Engineer: A lone phenylalanine is the only aromatic residue at this site on ferrous iron transport protein A from Eubacteriales. The binder is a nanobody, numbered sequentially rather than by an antibody scheme.

The target sequence: MNFCSLDTVKIGKTSKIIDINCNQLIKRRLFDLGIIENSNITPVFRSPFKDPTAYLIRGTIIALRSEDTQKIIVTI

The starting nanobody: QVQLQESGGGLVQAGGSLRLSCAVSGIPVRLMSTYWYRQAPGKQRELVAIIKRTGTTLYADSAKGRFTISRDNTKNTVYLQMDNLKPEDTAVYYCNAISSDDEYWGQGTQVTVSS

The two are predicted to dock like this:
């Protein structure tokens, strides 16, 4: 079991959320979407401009920017 | 301004122990999640221990059972107790702390474990 920030997870690799350190606005938005500790999350597509990245979580696709995903710690 | 400074590294024989400190100034450690990373020459940096703002601790498999992360809010310091050290633990150890607004890194402390 290894840990890293979510922004470093390779496309197609599923990880589990361990710690979310985003600001309160982003953290609330993630919570409302059901994105919490122990949720599985998979990067599925990276923008041609390399940011944002589309993530699959709970059967839904959401886009997150690296400034936020750098503050999300996952286990892979 | 926030500063993190690691100390406590050094040379130790296999089976020995070291206690690393991450002294934090400028913000209370209880408001941050704090992480210990290590990086051996030629290897990718790896996260070995986590203490969340809530006080919950988590460990990488390589550290589990041998390393203990702890926090002293009075001294504003996070510790990594490393026991039963192995040559494979040789690396530069970095503390990293993340608040809701910012991320901070120390400059690292060298740990060398001889066989």

Analyst: Every structure and outcome here is a computed prediction, unchecked by experiment. Each trial is compared with the parent sequence, meaning the best design so far.

Engineer: Does S99Q, in CDR3, reduce the binder's affinity?

Analyst: No, predicted affinity stays about the same. Serine only grazes target N21, and glutamine finds no lasting partner. The parent sequence keeps serine.

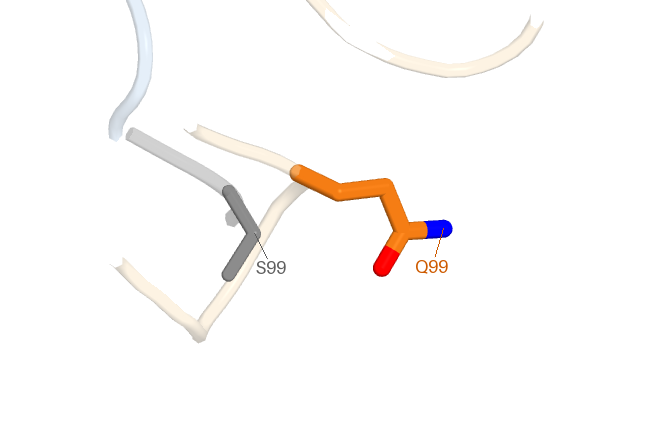
S99Q, with the old side chain gray and the new one orange; target residues, blue in other close-ups, are too distant to appear. Here and below, any dashes link polar atoms that lie close in one sampled model; the text goes by what most predictions agree on, which may be fewer bonds.

Engineer: Does Y35A, in CDR1, render the binder less effective?

Analyst: Yes, it is predicted to bind less well. Tyrosine hydrogen-bonds to target D19 and N21 and rests against I73. Alanine lacks both ring and hydroxyl, and the variant has no reliable placement.

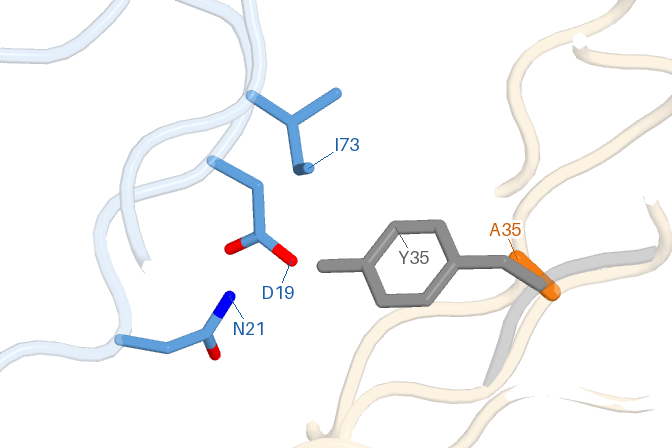
Y35A laid onto the parent pose, beside target D19, N21 and I73.

Engineer: Is S100D, in CDR3, worth synthesizing for tighter binding?

Analyst: Probably not; predicted binding looks unchanged, so serine stays. Both side chains skim the target's N21 to N23 loop. Aspartate trades a faint contact with target K71 for equally faint ones with Q24 and K27.

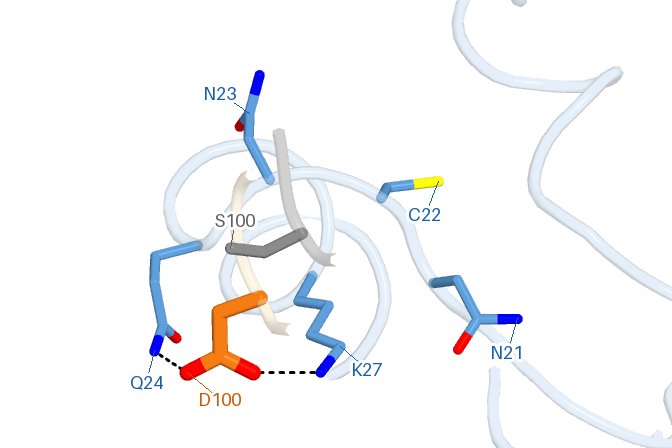
S100D beside target N21, C22, N23, Q24 and K27.

Engineer: True or false: Y59Q, in CDR2, changes binding very little.

Analyst: False; predicted binding improves, and Y59Q joins the parent sequence. Tyrosine brushes the target's phenylalanine, F3, while glutamine brushes both F3 and M1. Nearby, binder D61 gains a backbone-to-backbone hydrogen bond with target M1. That bond also appears with S99Q without benefit, so the contacts leave the gain unexplained.

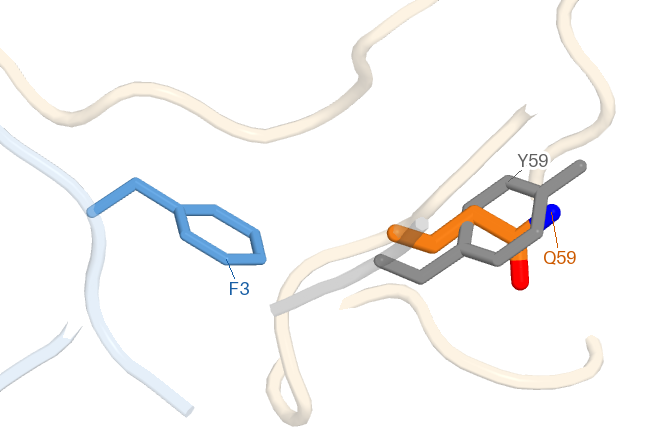
Y59Q beside target F3.

Engineer: Would I50L, in CDR2, disrupt binding?

Analyst: Yes, the predicted disruption is severe. Isoleucine sits against target F3, whereas the leucine variant finds no convincing fit. Both are equally large and hydrophobic, so the position of the branch probably matters.

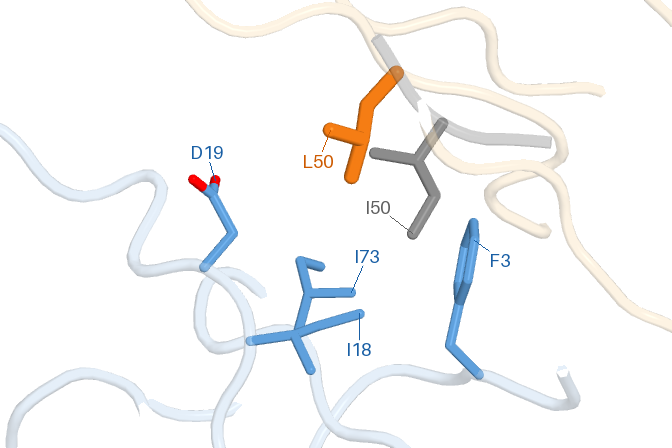
I50L beside target F3, I18, D19 and I73.

Engineer: Would K52N, also in CDR2, bind less well than the parent sequence?

Analyst: Yes, far less well in the prediction. Lysine forms a salt bridge with target E37, hydrogen-bonds to the I18 backbone and lies along I18 and D19. Asparagine is short and neutral, presumably unable to span these partners, and the complex becomes uncertain.

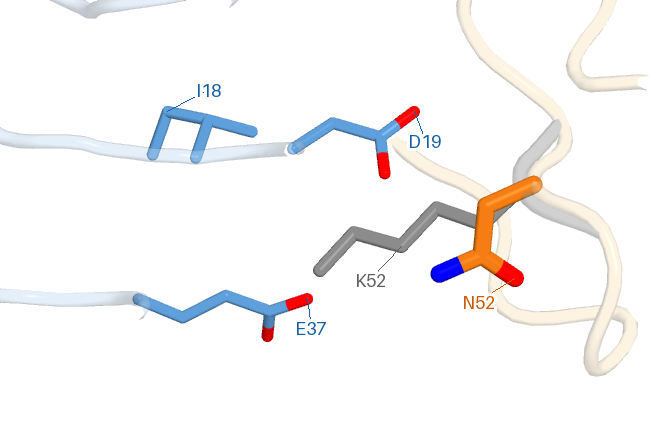
K52N laid onto the parent pose, beside target I18, D19 and E37.

Engineer: Does S33E, in CDR1, reduce affinity?

Analyst: Yes, predicted affinity falls sharply. Serine hydrogen-bonds to target D19 and N21; with glutamate, no dependable arrangement emerges. A longer, negative side chain may crowd and repel that aspartate.

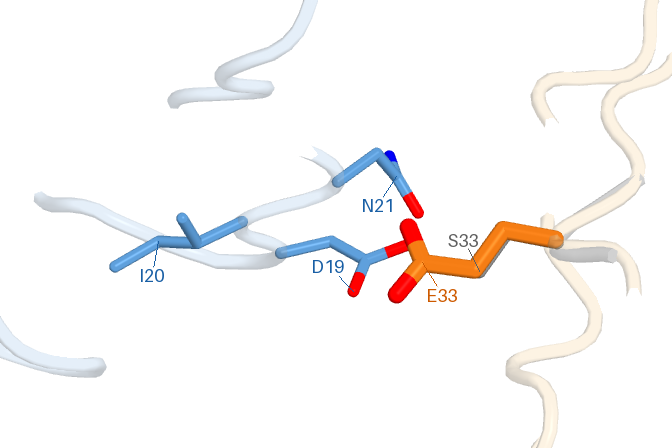
S33E laid onto the parent pose, beside target D19, I20 and N21.

Engineer: Does Y35R make the binder less effective?

Analyst: Yes, far less effective, as modelled. Arginine might seem a good partner for target D19, but tyrosine's hydrogen bonds and packing give way to an uncertain complex. A flexible, positive side chain may sit poorly near target I73 and K71.

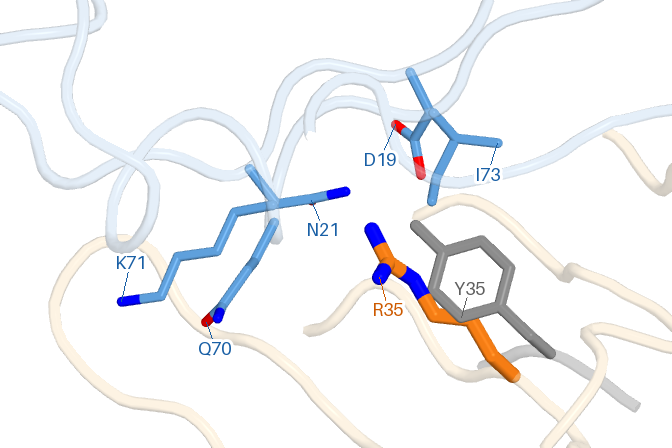
Y35R beside target D19, N21, Q70, K71 and I73.

Engineer: Is I50M worth making if I want tighter binding?

Analyst: No, it is expected to bind much worse. Methionine, like leucine, leaves the binder without a trustworthy placement. Hydrophobicity alone seems insufficient against target F3, which may need isoleucine's stiffer, beta-branched shape.

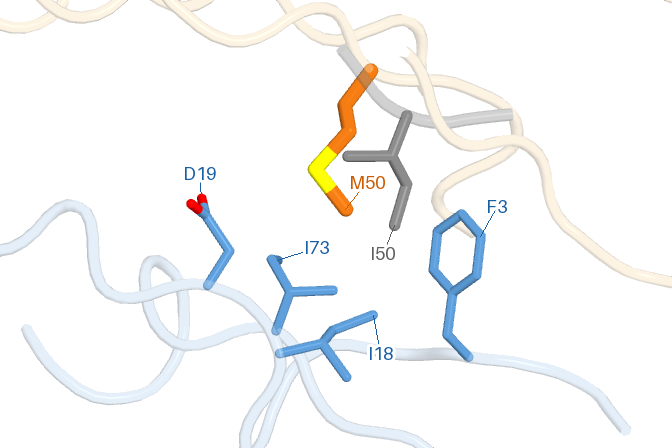
I50M beside target F3, I18, D19 and I73.

Engineer: True or false: K52W makes little difference to binding.

Analyst: False; computed binding deteriorates greatly. Tryptophan offers ample packing surface but cannot replace lysine's salt bridge with target E37, and no clear binding mode results. Together with K52N, this suggests a need for a slender, positive side chain.

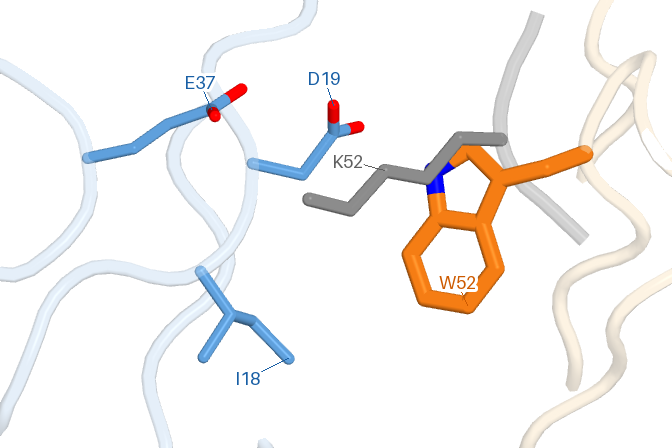
K52W beside target I18, D19 and E37.

Engineer: Would Y35N disrupt binding?

Analyst: No, predicted binding looks undisturbed. Asparagine keeps the hydrogen bond to target N21, gives up D19 and I73, and the binder shifts. Binder I50 now meets target I73, binder L58 meets M1, and binder K52 forms a salt bridge with D19. These gains may offset the losses, which include K52's hold on target I18 and binder S33's bond to D19. The parent sequence keeps tyrosine.

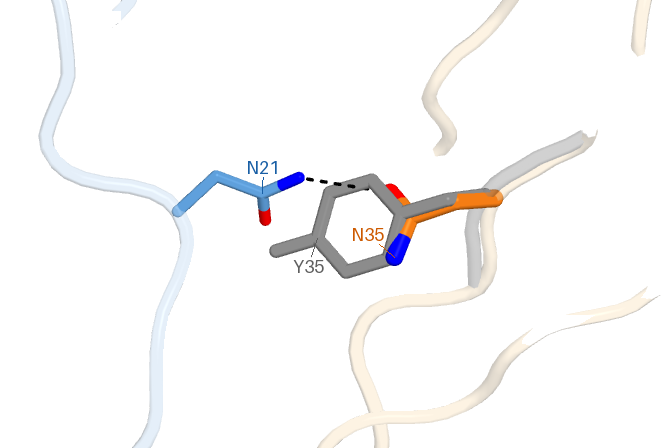
Y35N beside target N21, with the old binder laid onto the new pose.

Engineer: Would Y35F bind less well than the parent sequence?

Analyst: Yes, it is predicted to bind far less well. Removing just the hydroxyl that bonds to target D19 and N21 leaves no credible fit. Since only asparagine substitutes adequately, a neutral hydrogen-bonding group seems more important than the ring.

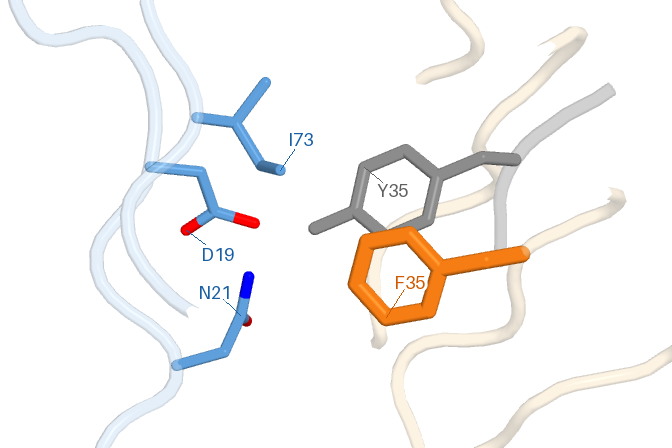
Y35F beside target D19, N21 and I73.

Engineer: Does I98R, in CDR3, reduce affinity?

Analyst: No, it raises predicted affinity and is carried forward. Isoleucine lies against target N21 and K71, while arginine keeps only N21. Binder S33 also loses its bond to N21, and binder K52 its packing against D19. A polar side chain may suit this polar patch, but the contacts do not explain the improvement.

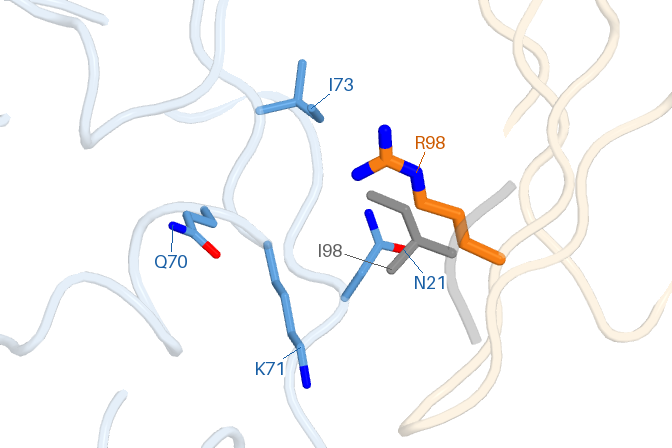
I98R beside target N21, Q70, K71 and I73.

Engineer: Does S33G render the binder less effective?

Analyst: Yes, modelled binding is weaker. Serine still hydrogen-bonds to target D19, whereas glycine makes no persistent contact. That small hydroxyl appears useful, though added backbone flexibility could also contribute to the loss.

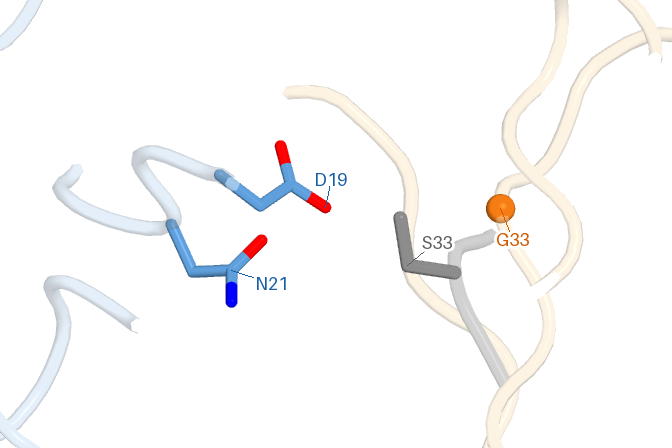
S33G beside target D19 and N21.

Engineer: Is S100D worth synthesizing on the current parent sequence?

Analyst: Yes, likely so: predicted binding improves, and the replacement is kept. Serine here rests against target N23. Aspartate instead engages the adjoining target helix, with a hydrogen bond to Q24 and a salt bridge to K27. The same replacement is neutral without Y59Q and I98R, so this background may position the loop differently.

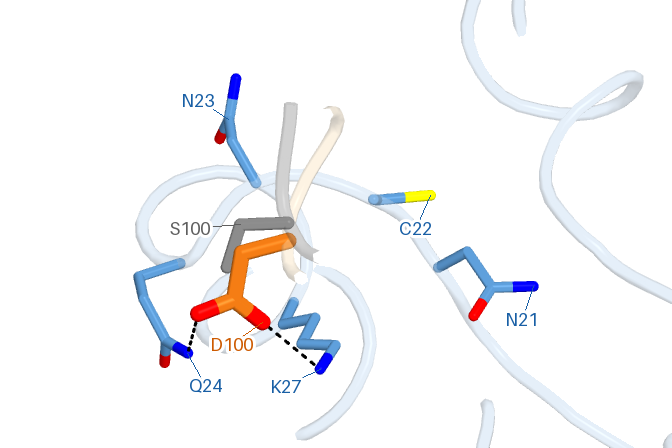
S100D on the updated parent sequence, beside target N21, C22, N23, Q24 and K27.

Engineer: True or false: D101G, next along CDR3, changes binding very little.

Analyst: False; computed binding improves, and glycine enters the parent sequence. Aspartate touches target N23 and forms a salt bridge with K71. Glycine uses its backbone instead, hydrogen-bonding to K71 and to the backbone of target N21. Its flexibility may let the loop settle closer, outweighing the lost salt bridge and a lost contact between binder L58 and target M1.

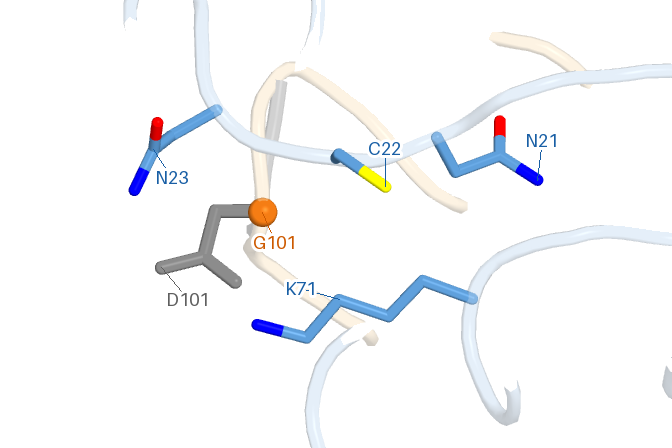
D101G beside target N21, C22, N23 and K71.

Engineer: Would S33E disrupt binding in this background?

Analyst: Yes, predicted binding is badly disrupted. Serine's hydrogen bond gives way to a glutamate pressed against target D19, like charge against like. Binder D100 also loses its salt bridge to target K27, and binder G101 its bond to K71, suggesting that the disturbance spreads to CDR3.

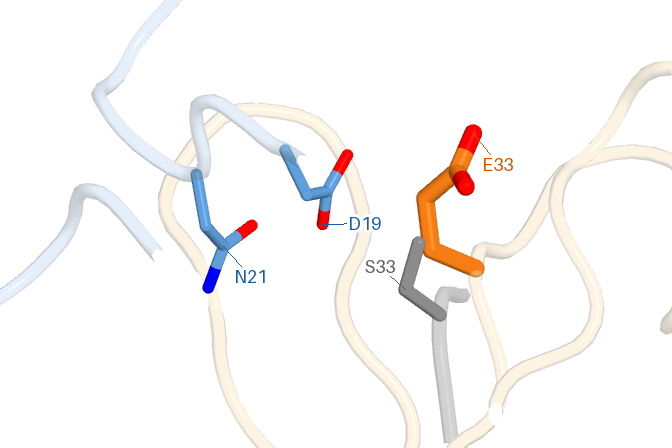
S33E on the updated parent sequence, beside target D19 and N21.

Engineer: Which design comes out best overall?

Analyst: Y59Q/I98R/S100D/D101G, which is predicted to bind far better than the start and has a confidently modelled interface.

Its sequence: QVQLQESGGGLVQAGGSLRLSCAVSGIPVRLMSTYWYRQAPGKQRELVAIIKRTGTTLQADSAKGRFTISRDNTKNTVYLQMDNLKPEDTAVYYCNARSDGDEYWGQGTQVTVSS

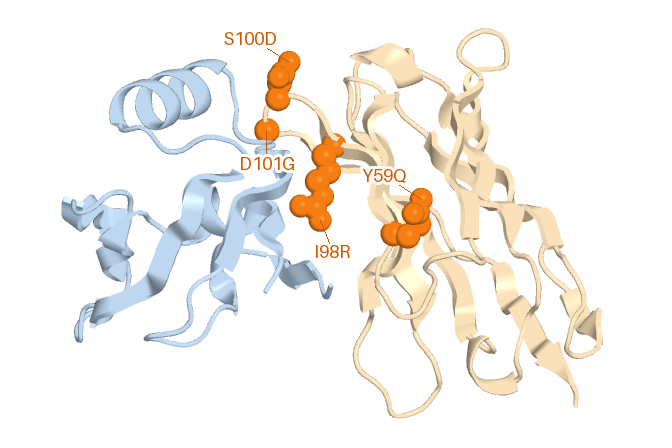
The final complex, with the target pale blue, the binder pale orange and the side chains that differ from the start as orange spheres.

Engineer: What does this target want from a binder?

Analyst: The predictions favor hydrophobic packing around target F3 from binder L47, A60 and I50, with binder D61 holding target M1. Along the target's polar stretch, they favor a small hydroxyl at binder position 33 for D19, a neutral hydrogen-bonding side chain at 35 for N21, and lysine at 52 for E37 and the I18 backbone.

In this CDR3, they favor aspartate at 100 for target Q24 and K27, and glycine at 101 for backbone bonding. Binder Q59 and R98 are also preferred, for less clear reasons. They argue against glutamate or glycine at 33, alanine, arginine or phenylalanine at 35, losing the lysine at 52, and even seemingly conservative replacements of isoleucine at 50.